# Nanobody replacements against DNA-directed RNA polymerase subunit Rpo6

Target, Rpo6 from the TACK group: MSKGNTSSSKFQVKIGPPWLTRFEKARILGIRALQISFGAPVLIPVEESENIDAIKIAERELEMGVLPIVIVRWTPEGRVQDIPLKFLKLSPP

Starting nanobody, numbered sequentially along the chain: QVQLVESGGGLVQAGGSLRLSCAASGSISGIYQMGWYRQAPGKQRELVAAIIKAGIIVYADSVKGRFTISRDNAKNTVYLQMNSLKPGDTAVYYCNLITKSGSKLYAYWGQGTQVTVSS

All structures here were modelled, and the binding outcomes are predictions from those models, not measurements.

## Step 1: Y32W/I98L

When Y32W/I98L was introduced, the predicted complex was far weaker. In the starting binder, Y32 in CDR1 had hydrogen-bonded to the backbone of target I36 and A40, while I98 in CDR3 rested on target V42. The variant could not be placed reliably, and neither replacement could be blamed individually. The starting design remained the parent, the design on which the next step was built.

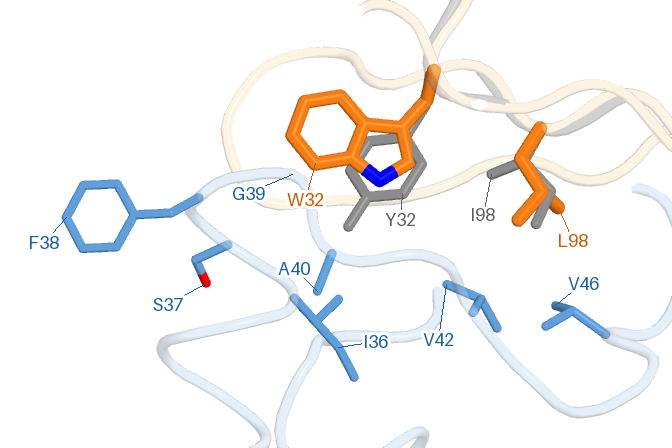
Y32W/I98L near target I36, A40 and V42, with old side chains gray, new ones orange and target residues blue. In every panel, a dashed line is a polar contact in that particular model; the text goes by what most predictions agree on, which may be fewer bonds.

## Step 2: I52Y/Y108S

Against the parent, I52Y/Y108S was predicted to make a much poorer binder. Binder I52 in CDR2 had leaned on target P41, and Y108 in CDR3 had grazed target E48. No dependable binding position emerged. Tyrosine may have crowded the proline, but its effect was not isolated, and both replacements were dropped.

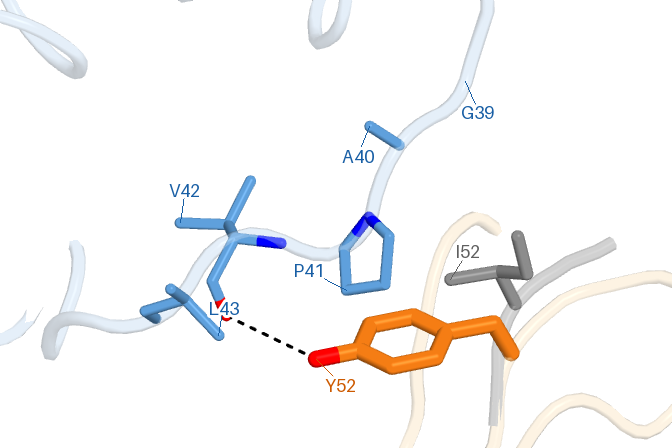
I52Y beside target P41.

## Step 3: L105Y

L105Y appeared to improve predicted binding. This CDR3 leucine had touched target I57 and made a backbone-to-backbone hydrogen bond with target I52. Tyrosine kept both and also reached target I36, D53 and A54, suggesting that its broad ring covered this largely nonpolar, partly helical patch better. The variant became the parent.

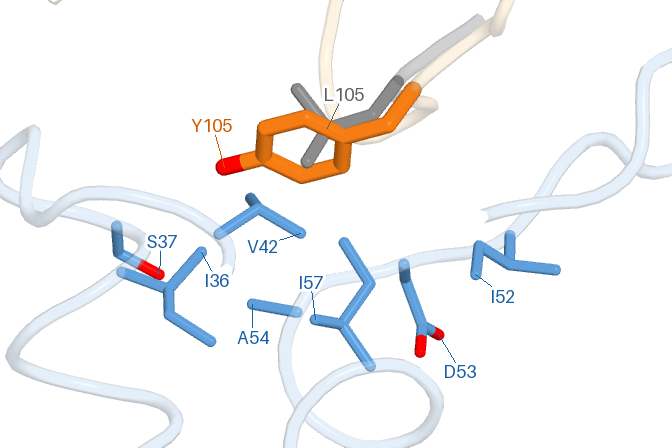
L105Y among target I36, I52, D53, A54 and I57.

## Step 4: Y108W

As a variant of the parent, Y108W was predicted to bind about equally well. Tryptophan only brushed target E48, as tyrosine had, so the larger ring apparently found nothing more to grip. Y108 stayed.

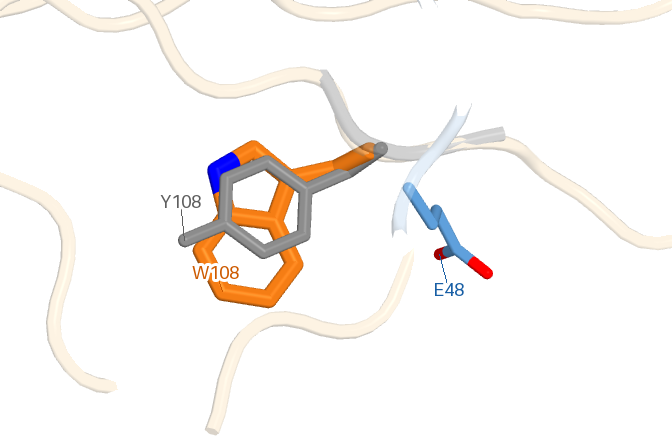
Y108W near target E48.

## Step 5: S103G

Introducing S103G left predicted binding essentially intact. Both serine and glycine at this CDR3 position merely skirted target I52, D53 and A54. Neighbouring binder K104 gained contact with target N51, without evident benefit, and the parent kept its serine.

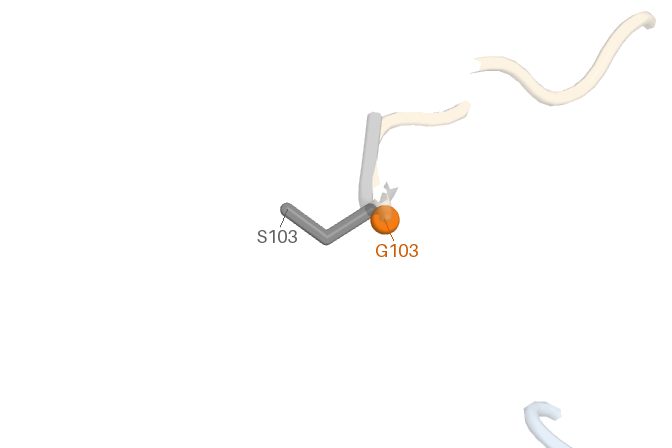
S103G, with no target residue close enough to be drawn.

## Step 6: I98V/Y105L

For I98V/Y105L, the computed verdict was much weaker binding than the parent's. The pair shortened the side chain on target V42 and removed the ring spanning target I36 to I57, leaving no trustworthy model of the complex. Leucine at 105 had supported a complex in the starting design, so I98V may have contributed. Neither was kept.

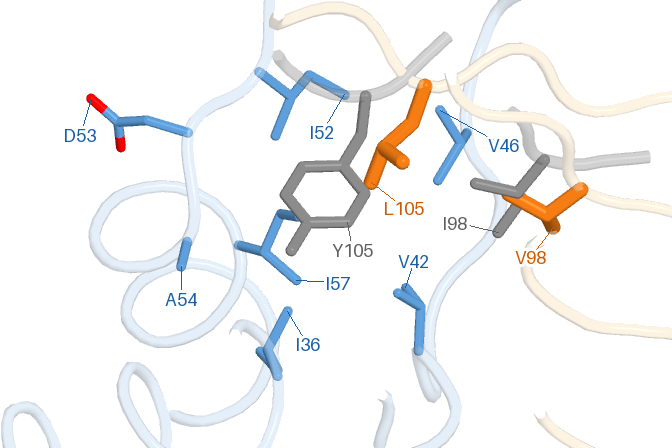
I98V/Y105L near target V42, I36 and I57.

## Step 7: Y105G

With Y105G introduced, the modelled complex was far weaker. Glycine had no side chain to lay against target I36, D53, A54 and I57, and may also have loosened the loop. The binder's placement became uncertain, and Y105 was retained.

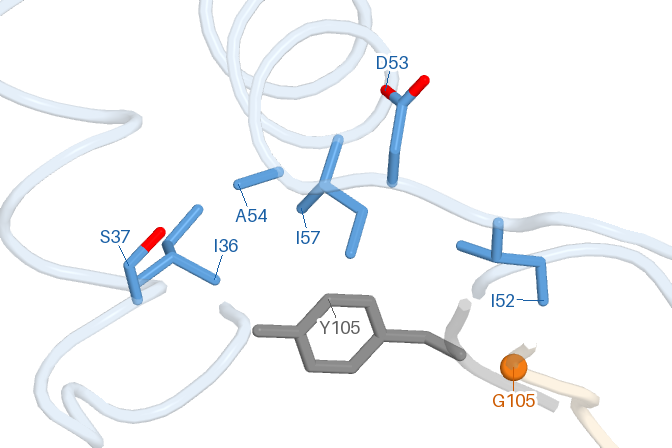
Y105G facing target I36, A54 and I57.

## Step 8: Y106R/A107G

Compared with the parent, Y106R/A107G was predicted to give a better binder. In CDR3, Y106 had rested on target N51 and A107 on target V46. Arginine instead lay against target E48 and hydrogen-bonded to the backbone of E48 and E50, while glycine formed backbone-to-backbone hydrogen bonds with target E47 and E48. Binder K104 also settled against target N51 and I52.

A positive side chain plausibly suited this acidic loop, and glycine may have let the backbones approach more closely. The credit could not be divided, and both went into the new parent.

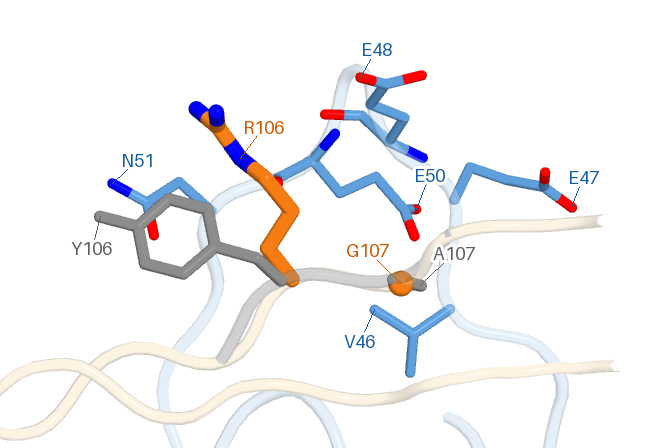
Y106R/A107G along target V46, E47, E48, E50 and N51.

## Step 9: Y105S

Y105S appeared to impair predicted binding severely. Serine preserved the backbone hydrogen bond with target I52 but lost the packing on target I36, D53, A54 and I57. This suggested that the backbone bond was insufficient without a large side chain covering the patch. The parent was unchanged.

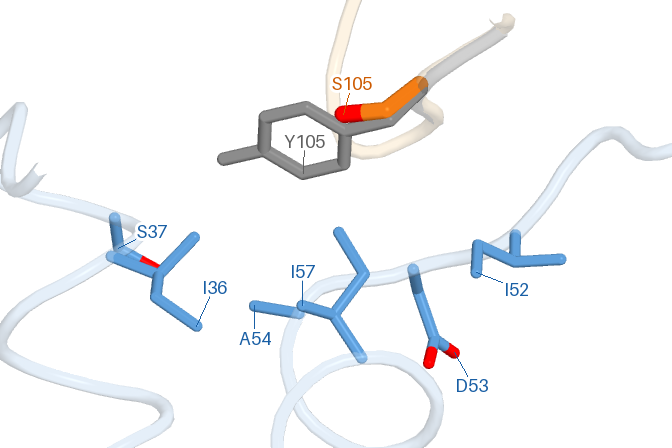
Y105S near target I36, I52, A54 and I57.

## Step 10: G107L

The G107L variant was predicted to be a far weaker binder than the parent. Glycine had paired with the backbone of target E47 and E48, whereas leucine yielded no convincing arrangement on the target. Its branched side chain probably could not fit between such close backbones. G107 stayed.

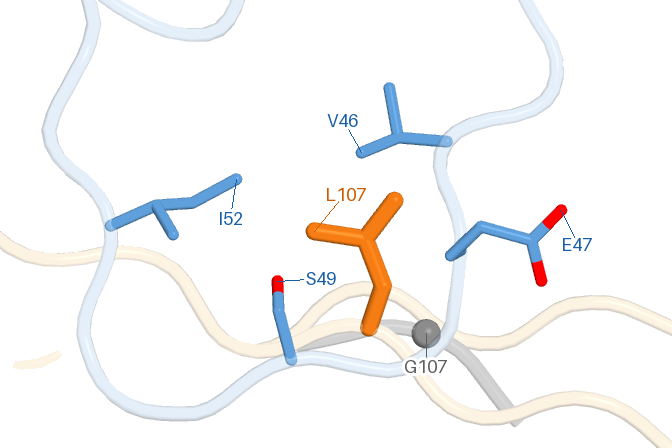
G107L beside target V46 and E47.

## Step 11: G107S

Introducing G107S left computed binding about the same. Serine gave up glycine's bonds to target E47 and E48, but nestled against target V46 and hydrogen-bonded to its backbone. A small side chain thus seemed to offer a comparable alternative, though the parent kept glycine.

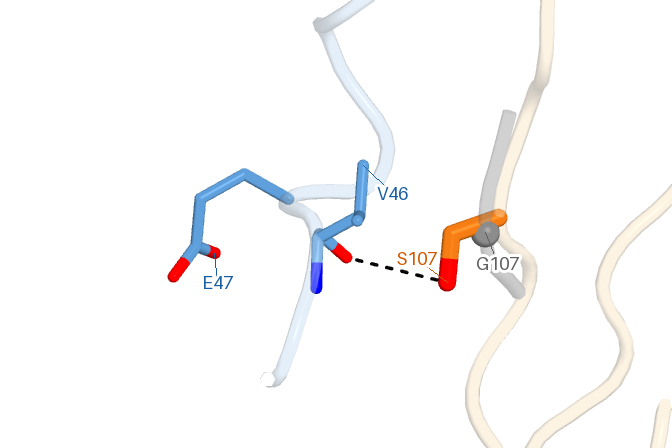
G107S beside target V46 and E47.

## Step 12: R106S/G107D

The prediction for R106S/G107D was greatly weakened binding. The parent's hydrogen bonds from these positions to target E47, E48 and E50 gave way to an unresolved binding position. Removing a positive charge and adding a negative one beside these glutamates may have caused repulsion, although aspartate's size could also have mattered. Both were discarded.

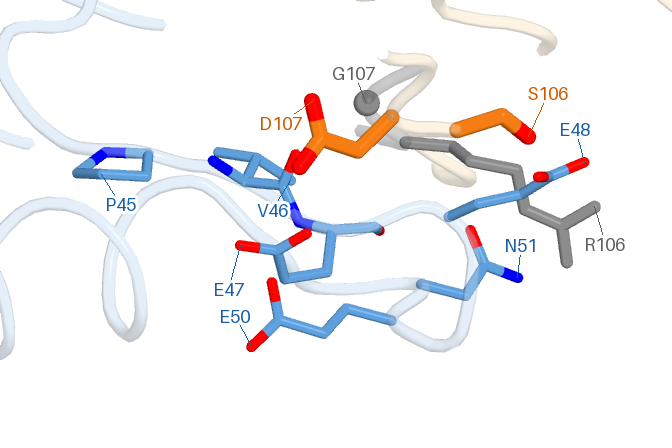
R106S/G107D laid onto the earlier design's pose, near target E47, E48 and E50.

## Step 13: Y105W

When Y105W was introduced, the predicted complex was about as tight as before. Tryptophan reproduced tyrosine's packing on target I36, D53, A54 and I57 and its backbone bond with target I52. Either large aromatic ring seemed adequate, and tyrosine stayed.

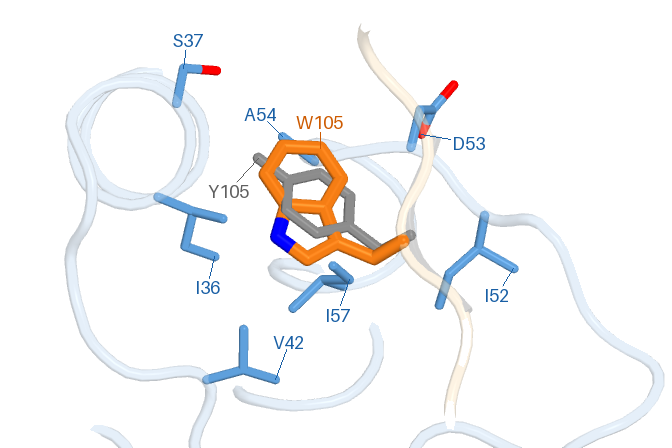
Y105W among target I36, I52, D53, A54 and I57.

## Step 14: I52T

Against the parent, I52T was predicted to yield a better binder. Threonine sat on target P41 just as isoleucine had, and binder Y32 gained packing on target A40. A smaller side chain may have helped the binder settle, but the contacts did not clearly explain the gain. This variant became the parent.

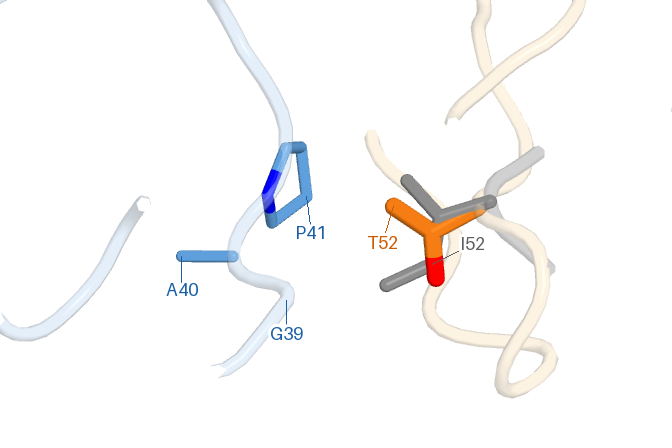
I52T beside target G39, A40 and P41.

## Step 15: Y32V

Y32V appeared to have little effect on predicted binding. Tyrosine had hydrogen-bonded to the backbone of target I36 and A40 and lain against target G39, A40 and V42, while valine made no lasting contact. Those interactions were apparently dispensable in this parent, a reminder that a well-connected residue need not be essential. Y32 was nevertheless kept.

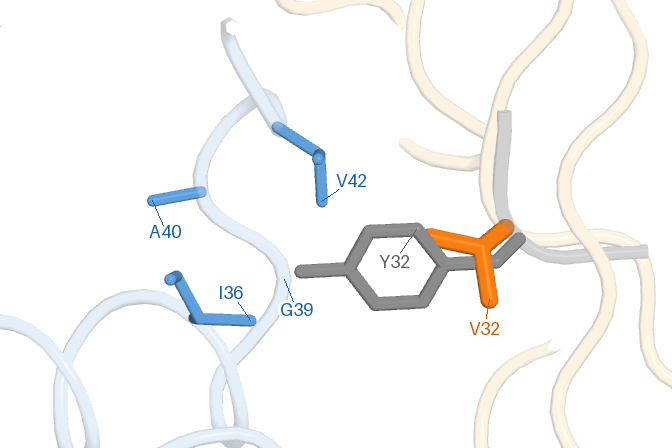
Y32V near target I36, G39, A40 and V42.

## Step 16: I98V/G107N

As a variant of the parent, I98V/G107N was expected to bind far more weakly. Valine lost isoleucine's hold on target V42. Asparagine traded glycine's backbone bond with target E48 for packing and a hydrogen bond at target V46, and binder Y108 lost contact with target E48.

Serine had made a similar trade without penalty, so asparagine's extra bulk, the lost V42 contact, or both may have been responsible. The parent stood.

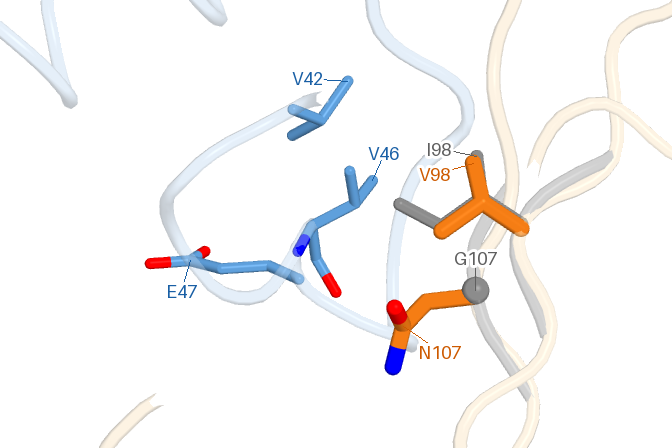
I98V/G107N near target V42, V46 and E47.

## Step 17: I56N/K100R

Introducing I56N/K100R left predicted binding roughly unchanged. In CDR2, asparagine kept isoleucine's contact with target P41 and hydrogen-bonded to the backbone of target G39, as binder T52 now did too. In CDR3, arginine bonded to the backbone of target S37, which lysine had only grazed. Binder Y32 lost its packing on target A40. The new hydrogen bonds may only have replaced bonds to water, and the pair was not adopted.

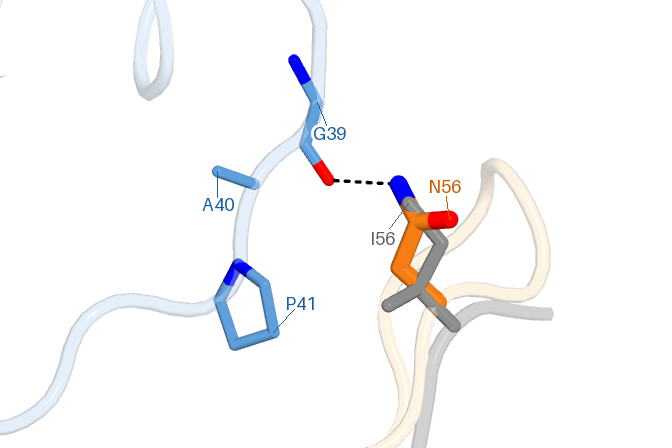
I56N near target G39, A40 and P41.

## The final design: I52T/L105Y/Y106R/A107G

The best design was the parent from step 14. It was predicted to bind far better than the starting nanobody, through a confidently modelled interface.

Final sequence: QVQLVESGGGLVQAGGSLRLSCAASGSISGIYQMGWYRQAPGKQRELVAAITKAGIIVYADSVKGRFTISRDNAKNTVYLQMNSLKPGDTAVYYCNLITKSGSKYRGYWGQGTQVTVSS

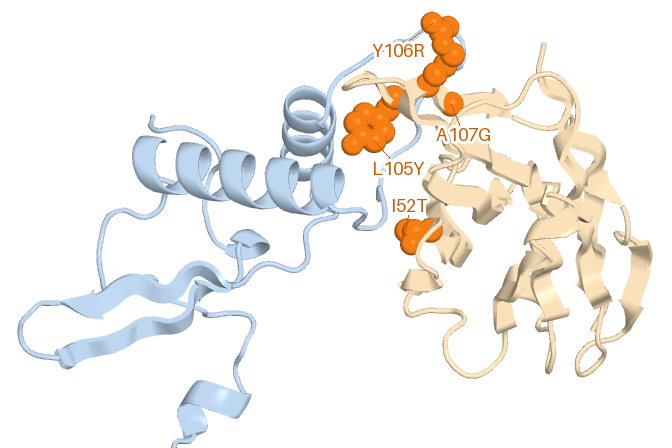
The final complex, with the target pale blue, the binder pale orange and side chains that differ from the start as orange spheres.

## What this target wants from a binder

The predictions favored a large aromatic residue at binder 105, covering target I36, D53, A54 and I57 while its backbone paired with target I52. Tyrosine and tryptophan both served, leucine did less well, and serine and glycine did far worse.

Beside the target's acidic loop, they favored glycine or serine at binder 107. R106 arrived with G107 in a beneficial pair, but had no steady contact in the final model, so its own role remained uncertain. The models argued against leucine at 107 and, from paired replacements only, against aspartate or asparagine.

At target P41, threonine was favored over isoleucine at binder 52. Binder I98, on target V42, seemed worth keeping: every variant that changed it fared far worse, although it was never changed alone. Binder positions 32, 56, 100, 103 and 108 tolerated some replacements without predicted gain.

The rest of the interface included binder Q33, Y37 and W109, hydrogen-bonded to the backbone of target V42, I44 and V46 respectively. Binder L47 and V58 rested on target L43, and K104 on target N51 and I52. These positions were never varied, so their side-chain preferences remained untested.